Designing a minibinder for a Tsukamurella siderophore-interacting protein

The target is a siderophore-interacting protein from Tsukamurella, possibly a single domain of it.

Target sequence: RMLIDVAEHGHGPAIDWFRAARPGWRLLAAGPRSWYEPAADAARHVLAGDLAALPALARILEETPADVDVTVIAEVLDRSEIAYLPERPGTEVIALVGTGNGAAPSRLPEVLRTVDLPTDGYLWLAGEAADTRAAKKHVRALGWARDRADIVGYWRHDAEAWTKRFEAAG

Starting binder: QRLDPDAEEVLLLEIEEVRRVGAAIRLAVNETRIFPVAPEALARYGDRPDTYVLTDEDYGAGVRIRDD

In silico complex, binder last:
């Protein structure tokens, strides 16, 4: 038996389907594959994401061996949402509250530059496409091997709506 | 992007239970069939209102499969 977690944020046909879903409905999915492939020899992991990534972050924390030094950067709209993450002794959790997630410009790229991120560590990051592109450029500039970072764009702003929202304020 | 476009199989999953867990909608599902990945299988099932086809876009939006 399997569980499928869907981050509930935003609007659209996809999330509307999941909100309406009930027993007897069906999914077609690509077969089981790892969505997270940490470098086996990395003793330090930095895990970063927004609300879209929160279920993935939770699963990764559950699967990370206890002897790995972990820092989590979670960007949420309400601090209570951090409670979704499993408790893990010795793990630093940096909560960014009220930014990103379509509500305001994300602070993930800025904060990622401030944490200790050694090139022999492992980085997992998921979030908005422009933010993840910026994170890839940063990691590449640090000279990281390709297999030490998994950086995935989970969603993107509607560029026209985003621009209208902020121009109307002016 | 780290979504897995080289998946070799397609799962047909039936929802048994839906509940809310924190910021997530959690679906408990049973696997009922496994197919080789084929465009006709995806097209055949994808036009039903009670069936959703998970794509790379959904995995990028934070849909995640896990064991119970």
């Amino acid at each position: 038996r399997m569980l499928i977690d869907v981050a509930e944020h935003g609007h659209g046909p996809a999330i509307d389907w999941f909100r309406a879903a009930r027993p007897g409905w069906r999914l077609l999915a690509a077969g089981p594959r790892s969505w997270y492939e940490p470098a086996a020899d990395a003793a330090r992991h930095v895990l970063a994401g927004d609300l879209a990534a929160l279920p993935a972050l939770a699963r990764i924390l559950e699967e990370t061996p206890a002897d790995v030094d972990v820092t989590v950067i979670a960007e949420v709209l309400d601090r209570s949402e951090i409670a979704y993450l499993p408790e893990r002794p010795g793990t630093e959790v940096i909560a960014l509250v009220g930014t990103g997630n379509g509500a305001a410009p994300s602070r993930l790229p800025e904060v990622l530059r401030t944490v200790d991120l050694p090139t022999d560590g492992y980085l997992w990051l998921a979030g908005e496409a422009a933010d993840t592109r910026a994170a890839k450029k940063h990691v590449r500039a640090l000279g990281w091997a390709r297999d030490r970072a998994d950086i995935v764009g989970y969603w993107r702003h509607d560029a026209e709506a985003w621009t209208k929202r902020f121009e109307a304020a002016g | 992007q780290r979504l897995d476009p080289d998946a070799e199989e397609v799962l047909l999953l039936e929802i048994e239970e839906v509940r809310r867990v924190g910021a997530a909608i959690r679906l408990a599902v049973n696997e009922t069939r496994i197919f080789p990945v084929a465009p006709e299988a995806l097209a055949r099932y994808g036009d039903r209102p009670d069936t959703y086809v998970l794509t790379d876009e959904d995995y990028g939006a934070g849909v995640r499969i896990r064991d119970d």

All structures and binding changes here are computed by a model, not measured.

What happens with E to A at position 8, E to R at position 16 and Y to R at position 45? Result: computed binding goes down, so the starting design stays. The binder's loop residue 8 and strand residue 16 only graze the target to begin with, and helix residue 45 touches target L28 either way. Binder T51 slips off target R26, but no single substitution can be blamed.

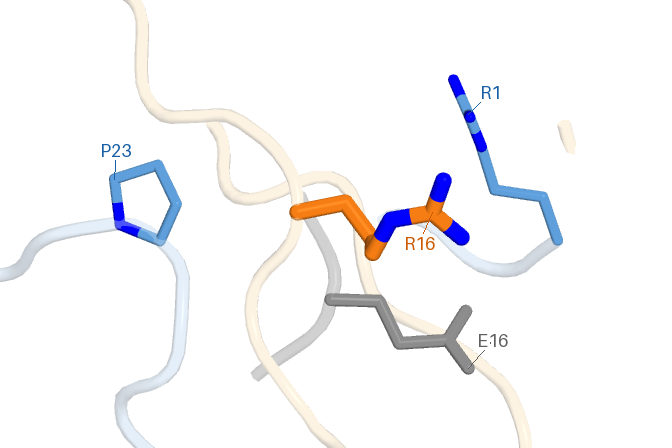
E to R at position 16 near target R1 and P23, with the old side chain gray, the new one orange and target residues blue. Here and below, any dashes link polar atoms that lie close in one sampled model; a bond that most other predictions lack is treated as absent in the text.

How about T to A at position 51 with Y to H at position 59? Result: predicted binding holds steady, and neither is kept. Binder loop residue 51 trades its side-chain hydrogen bond to target R26 for a backbone one to W17, while helix residue 59 shifts from target W35 to Y154. The exchanges may cancel out.

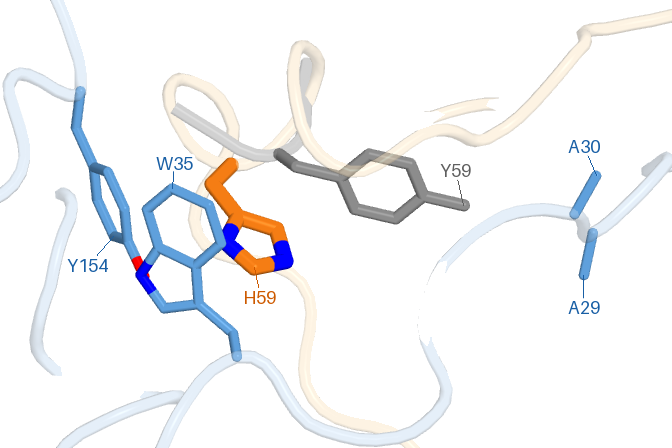
Y to H at position 59, with target A29, A30, W35 and Y154.

What does Y to P at position 52 do? Result: it is predicted to boost binding and is carried forward. In this binder loop, proline gives up contacts with target A14, R26 and L27, but still rests on W17 and F18 and keeps a backbone hydrogen bond to L28. Its rigid ring may steady the loop. Binder R48 also moves away from target R26, perhaps easing repulsion between positive charges.

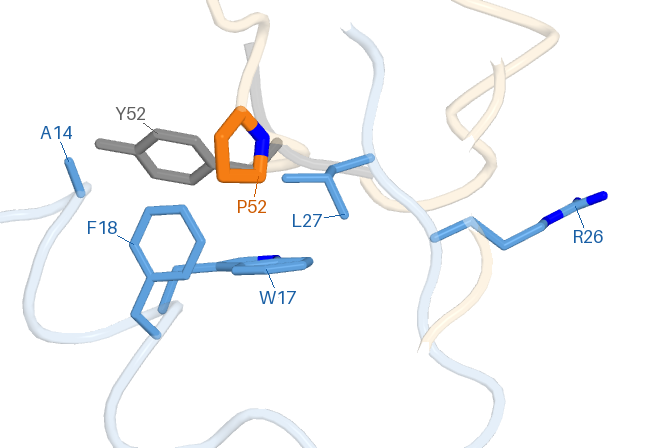
Y to P at position 52, with target A14, W17, F18, R26 and L27.

And A to R at position 24, in the binder's second strand? Result: the candidate is predicted to bind more tightly and becomes the best design so far. Alanine touches target D5 and Y84. Arginine lies against V6, P55 and Y84 and forms a salt bridge with E81. The gain plausibly comes from a long side chain that covers nonpolar surface and ends at an opposite charge.

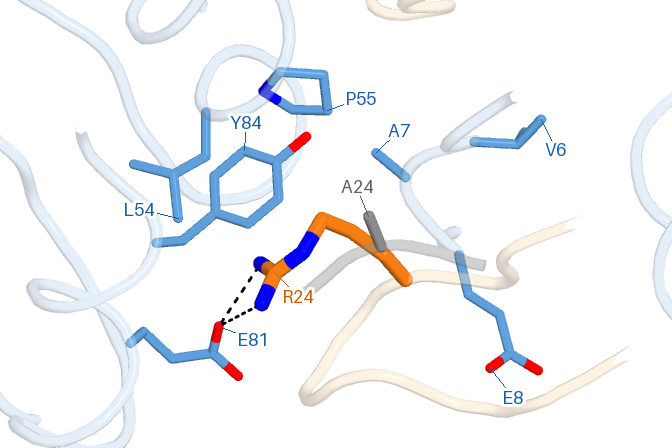
A to R at position 24, with target V6, P55, E81 and Y84 among the residues drawn.

Further along that strand, what about L to P at position 27? Result: it is predicted to be severely damaging and is discarded. The binder's leucine touches target F18 and pairs its backbone with I4. With proline, the model cannot place the binder reliably. Proline has no backbone NH to donate, so it probably disrupts the strand pairing.

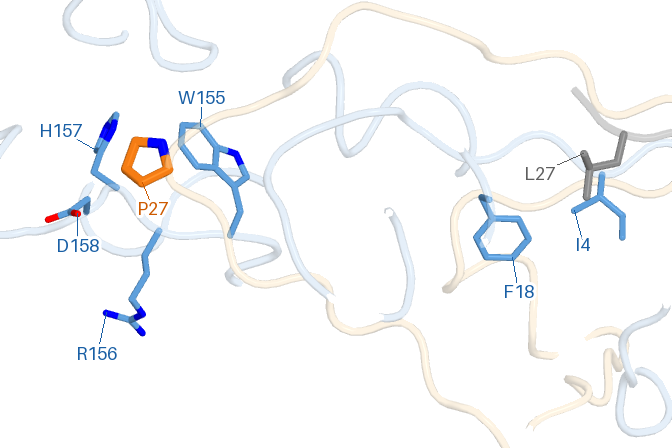
L to P at position 27, laid onto the earlier design's pose, with target I4 and F18 among the residues drawn.

What comes of E to D at position 16, A to P at position 23 and R to H at position 66? Result: the candidate comes out ahead in the prediction, and all three are kept. Binder residue 16 retains a salt bridge to target R1. Loop residue 23 keeps its backbone bond to target E8 and now packs against E81 instead of hydrogen bonding to it. In the third strand, H66 holds on to target L3 and adds a hydrogen bond to D5. The credit cannot be divided among them.

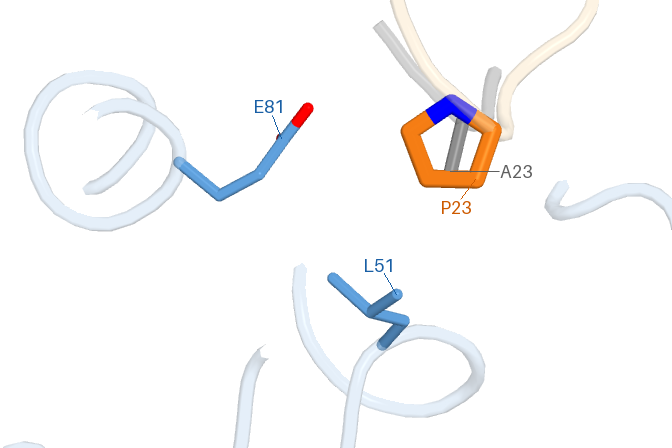
A to P at position 23, with target L51 and E81.

How does P to K at position 23 compare? Result: it is predicted to be tolerated, with no gain, so proline stays. The binder's lysine loses the contact with target E81 but preserves those with L51 and the E8 backbone. This suggests the ring itself is dispensable.

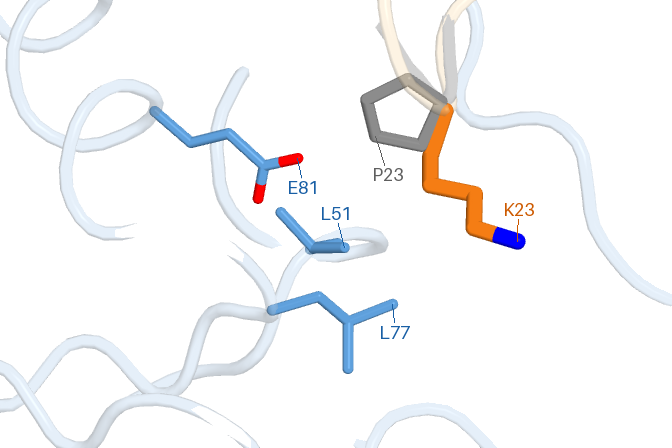
P to K at position 23, with target L51, L77 and E81.

What if V to A at position 10 is paired with V to I at position 53? Result: the pair is predicted to diminish binding and is dropped. Binder V10, in the first strand, rests on target L28, whereas alanine only brushes A29 and A30. Loop residue 53 reaches target L28 either way. Lost packing at position 10 is a plausible cause, though it is not tested alone.

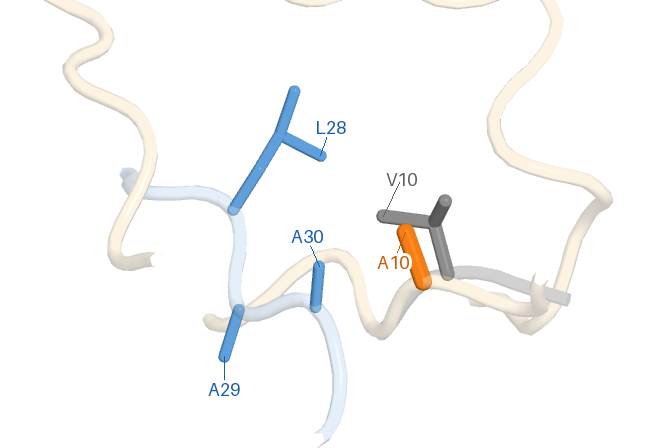
V to A at position 10, with target L28, A29 and A30.

What about L to D at position 13, R to P at position 26 and G to D at position 46? Result: computed binding falls sharply, no trustworthy complex emerges, and the candidate is rejected. Binder L13 normally packs and pairs with target L27, binder R26 touches L3 and forms a salt bridge with D5, and loop residue 46 is marginal. A charge at a nonpolar contact or a proline within a strand could each explain the drop.

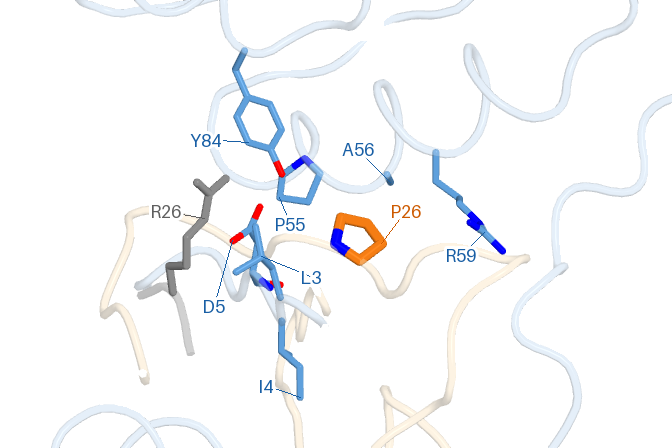
R to P at position 26, laid onto the earlier design's pose, with target L3, I4 and D5 among the residues drawn.

Does D to E at position 47 matter? Result: the prediction is essentially unchanged, and aspartate stays. This binder loop residue loses its salt bridge to target R26 and finds no lasting replacement, so that charge pair seems to contribute little.

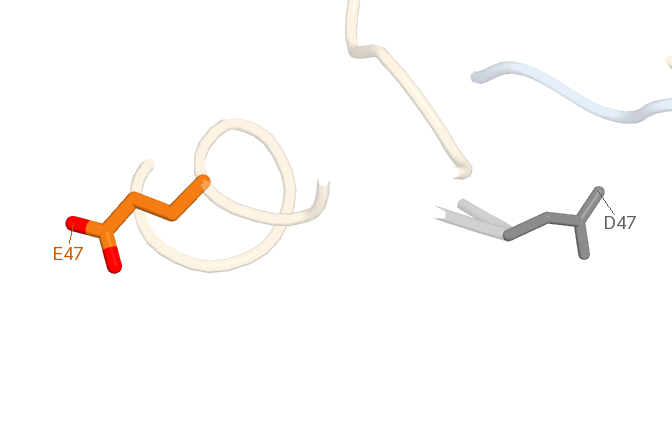
D to E at position 47, with the old binder laid onto the new pose and no target residue close enough to draw.

How do A to E at position 28 and P to R at position 39 fare? Result: computed binding goes up, making this the best design so far. In the binder's second strand, alanine only touches target R1, while glutamate forms a salt bridge with it and also reaches L3. Binder D16 and E17 lose their own bridges to that arginine. Helix residue 39 makes no stable target contact in either form, so E28 is the likelier contributor, although it is not isolated.

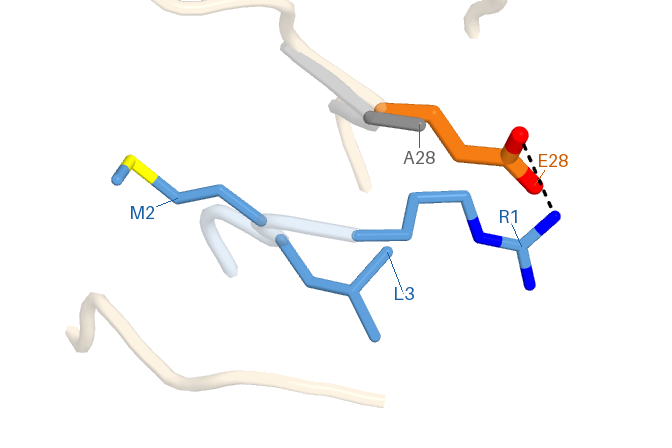
A to E at position 28, with target R1, M2 and L3.

What follows from L to F at position 27 and Y to M at position 59? Result: the candidate is predicted to bind more weakly and is set aside. Binder F27 keeps target I4 and F18 and adds V6 and A21. In the binder's second helix, Y59 hydrogen bonds to the backbone of target A30 and packs against A30, P32 and W35, while methionine merely skims A30 and G31. The cost could lie in losing tyrosine, crowding by phenylalanine, or both.

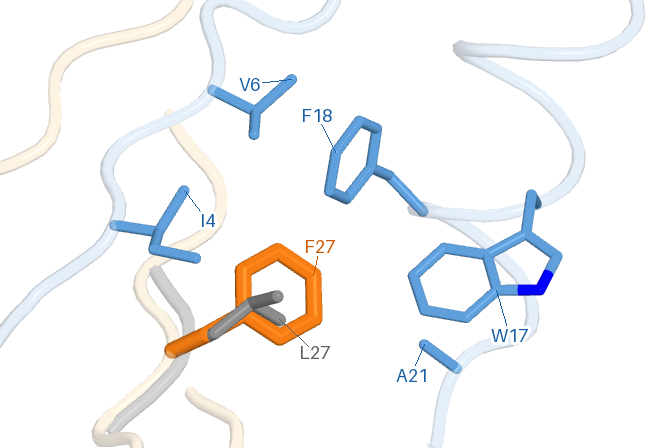
L to F at position 27, with target I4, V6, W17, F18 and A21.

And V to I at position 63? Result: computed binding stays level, so valine remains. The larger binder loop residue still touches target V6 and now reaches F18, but the extra nonpolar contact brings no evident benefit.

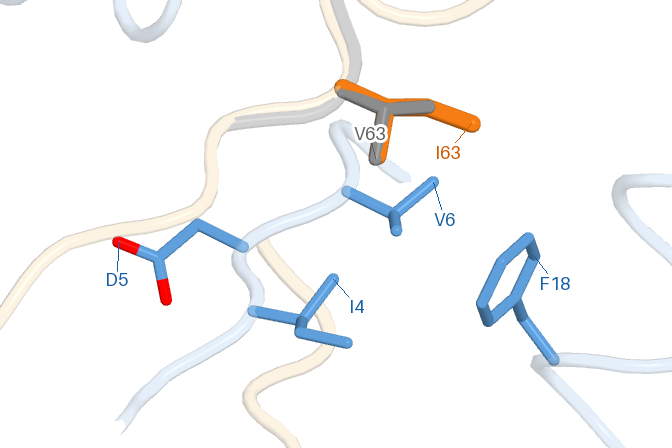
V to I at position 63, with target I4, D5, V6 and F18.

What is the effect of G to N at position 22 with R to Y at position 26? Result: the candidate comes out far behind in the prediction and is dropped. Binder Y26 lies against target L3 and D5 but cannot make arginine's salt bridge to D5. Loop residue 22 loses a faint contact with target E81, and binder R20 loses its bridge to E8. Lost charge pairing may be responsible, as may the loss of glycine's flexibility.

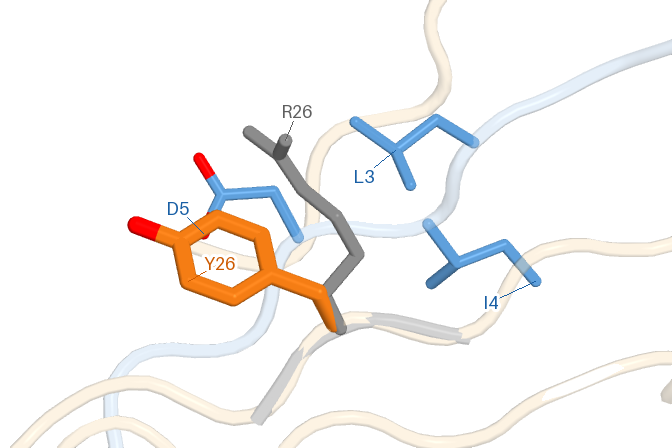
R to Y at position 26, with the old binder laid onto the new pose, near target L3, I4 and D5.

How about L to P at position 11 and R to Q at position 64? Result: together they are predicted to diminish binding greatly, and neither is kept. Binder residue 11, in the first strand, retains its backbone bond to target A29. In the third strand, R64 packs against target P55, A58 and Y84, hydrogen bonds to Y84 and forms a salt bridge with E62. Glutamine keeps only the backbone bond to D5, and binder R24 also loses target E81. That points toward position 64, though the proline could distort its strand too.

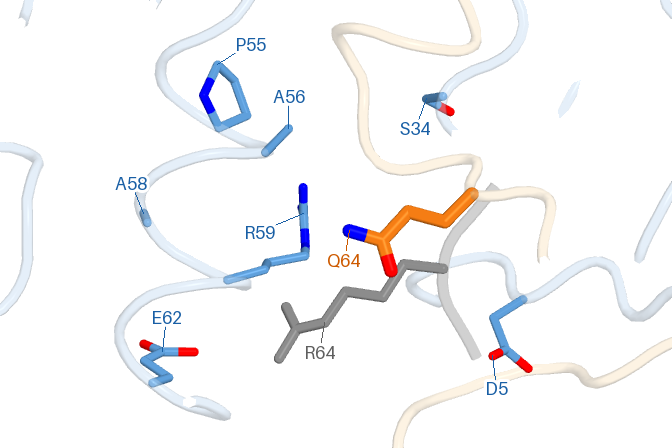
R to Q at position 64, with target D5, P55, A58, R59 and E62 among the residues drawn.

What does E to Y at position 17 change? Result: it is predicted to be neutral and is not adopted. By now this residue in the binder's first strand only grazes target P23, and tyrosine finds no consistent partner, so little seems to be at stake.

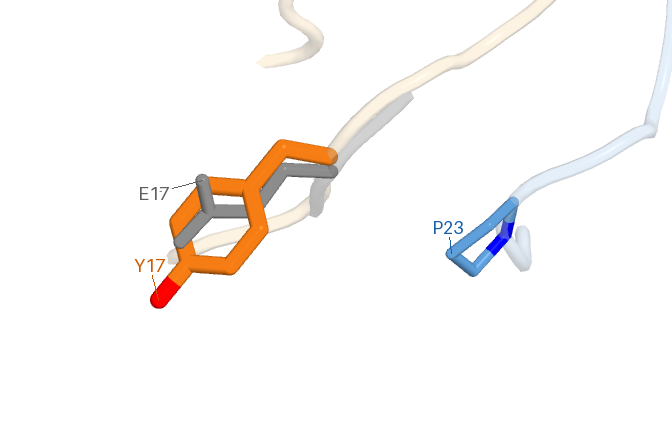
E to Y at position 17, with target P23.

What about F to L at position 35, in the binder's second strand? Result: it is predicted to be damaging, so phenylalanine stays. A glancing contact with target L28 disappears, as does binder A41's contact with the same residue. These small changes do not fully explain the result, and the ring may help support the binder's own fold.

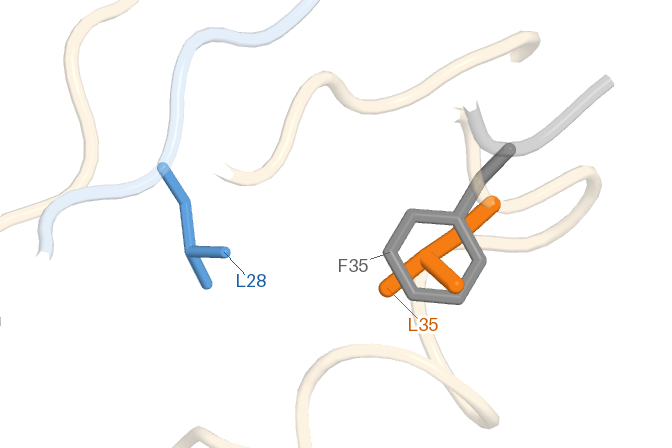
F to L at position 35, with target L28.

How does I to E at position 25 turn out? Result: computed binding drops steeply, and the substitution is rejected. In the binder's second strand, isoleucine nestles against target E8, F18 and R19. Glutamate keeps the backbone bond to V6 but loses all that packing. A charged group probably suits the surface of F18 poorly, and target E8 may repel it.

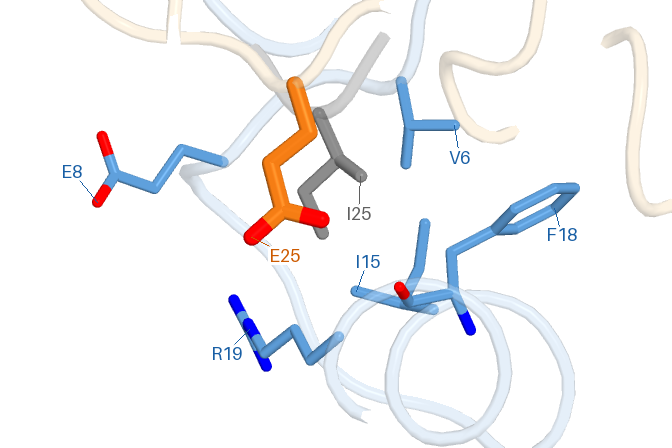
I to E at position 25, with target V6, E8, I15, F18 and R19.

What happens with A to W at position 7 and P to N at position 23? Result: the pair is predicted to be tolerated without benefit, and is not kept. In the binder's opening loop, tryptophan turns a slight touch on target R33 into packing against A30 and R33. Asparagine loses target L51 and E81 but keeps the backbone bond to E8. The changes may offset each other, or both may matter little.

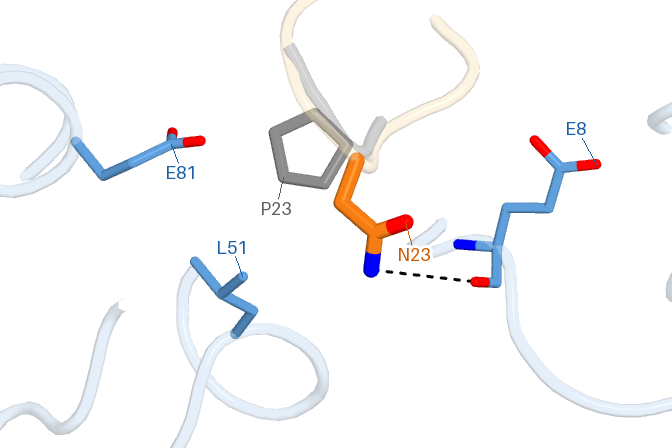
P to N at position 23, with target E8, L51 and E81.

The best design overall carries D16, P23, R24, E28, R39, P52 and H66. It is predicted to bind far more tightly than the starting design, with a confidently modelled interface.

Final binder: QRLDPDAEEVLLLEIDEVRRVGPRIRLEVNETRIFPVAREALARYGDRPDTPVLTDEDYGAGVRIHDD

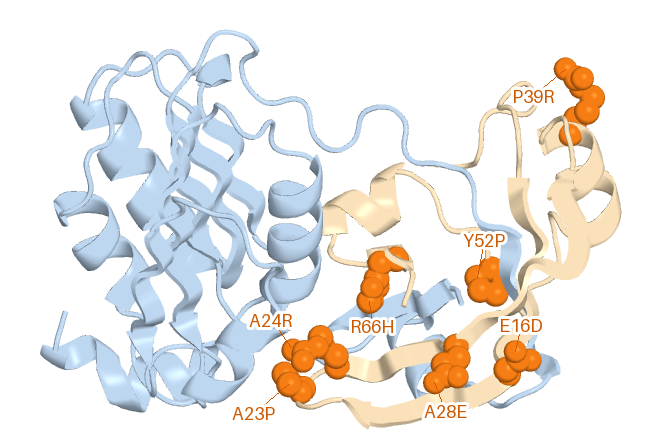
The final complex, with the target pale blue, the binder pale orange and side chains that differ from the start as orange spheres.

For this target, the predictions favor a binder that pairs its backbone along two stretches. Binder positions 11 to 15 follow target G24 to A29, while positions 25 to 29 and 64 to 68 follow the target's opening strand. Nonpolar side chains fill in along these pairings, most clearly isoleucine at binder position 25 against target F18. The preferred design also keeps binder V10, L13, L27 and F35, with proline in the loop at 52 and tyrosine at 59.

The predictions also favor complementary charges, especially arginine at binder position 24 for target E81. Arginines at 26 and 64 for target D5 and E62, and glutamate at 28 for target R1, have support only from combined substitutions. Binder positions 17, 23, 47 and 63 look more forgiving. The modelled results argue against proline in the paired strands, particularly at binder position 27, against acidic side chains at nonpolar contacts such as position 25, and against giving up the arginines that reach the target's acidic residues.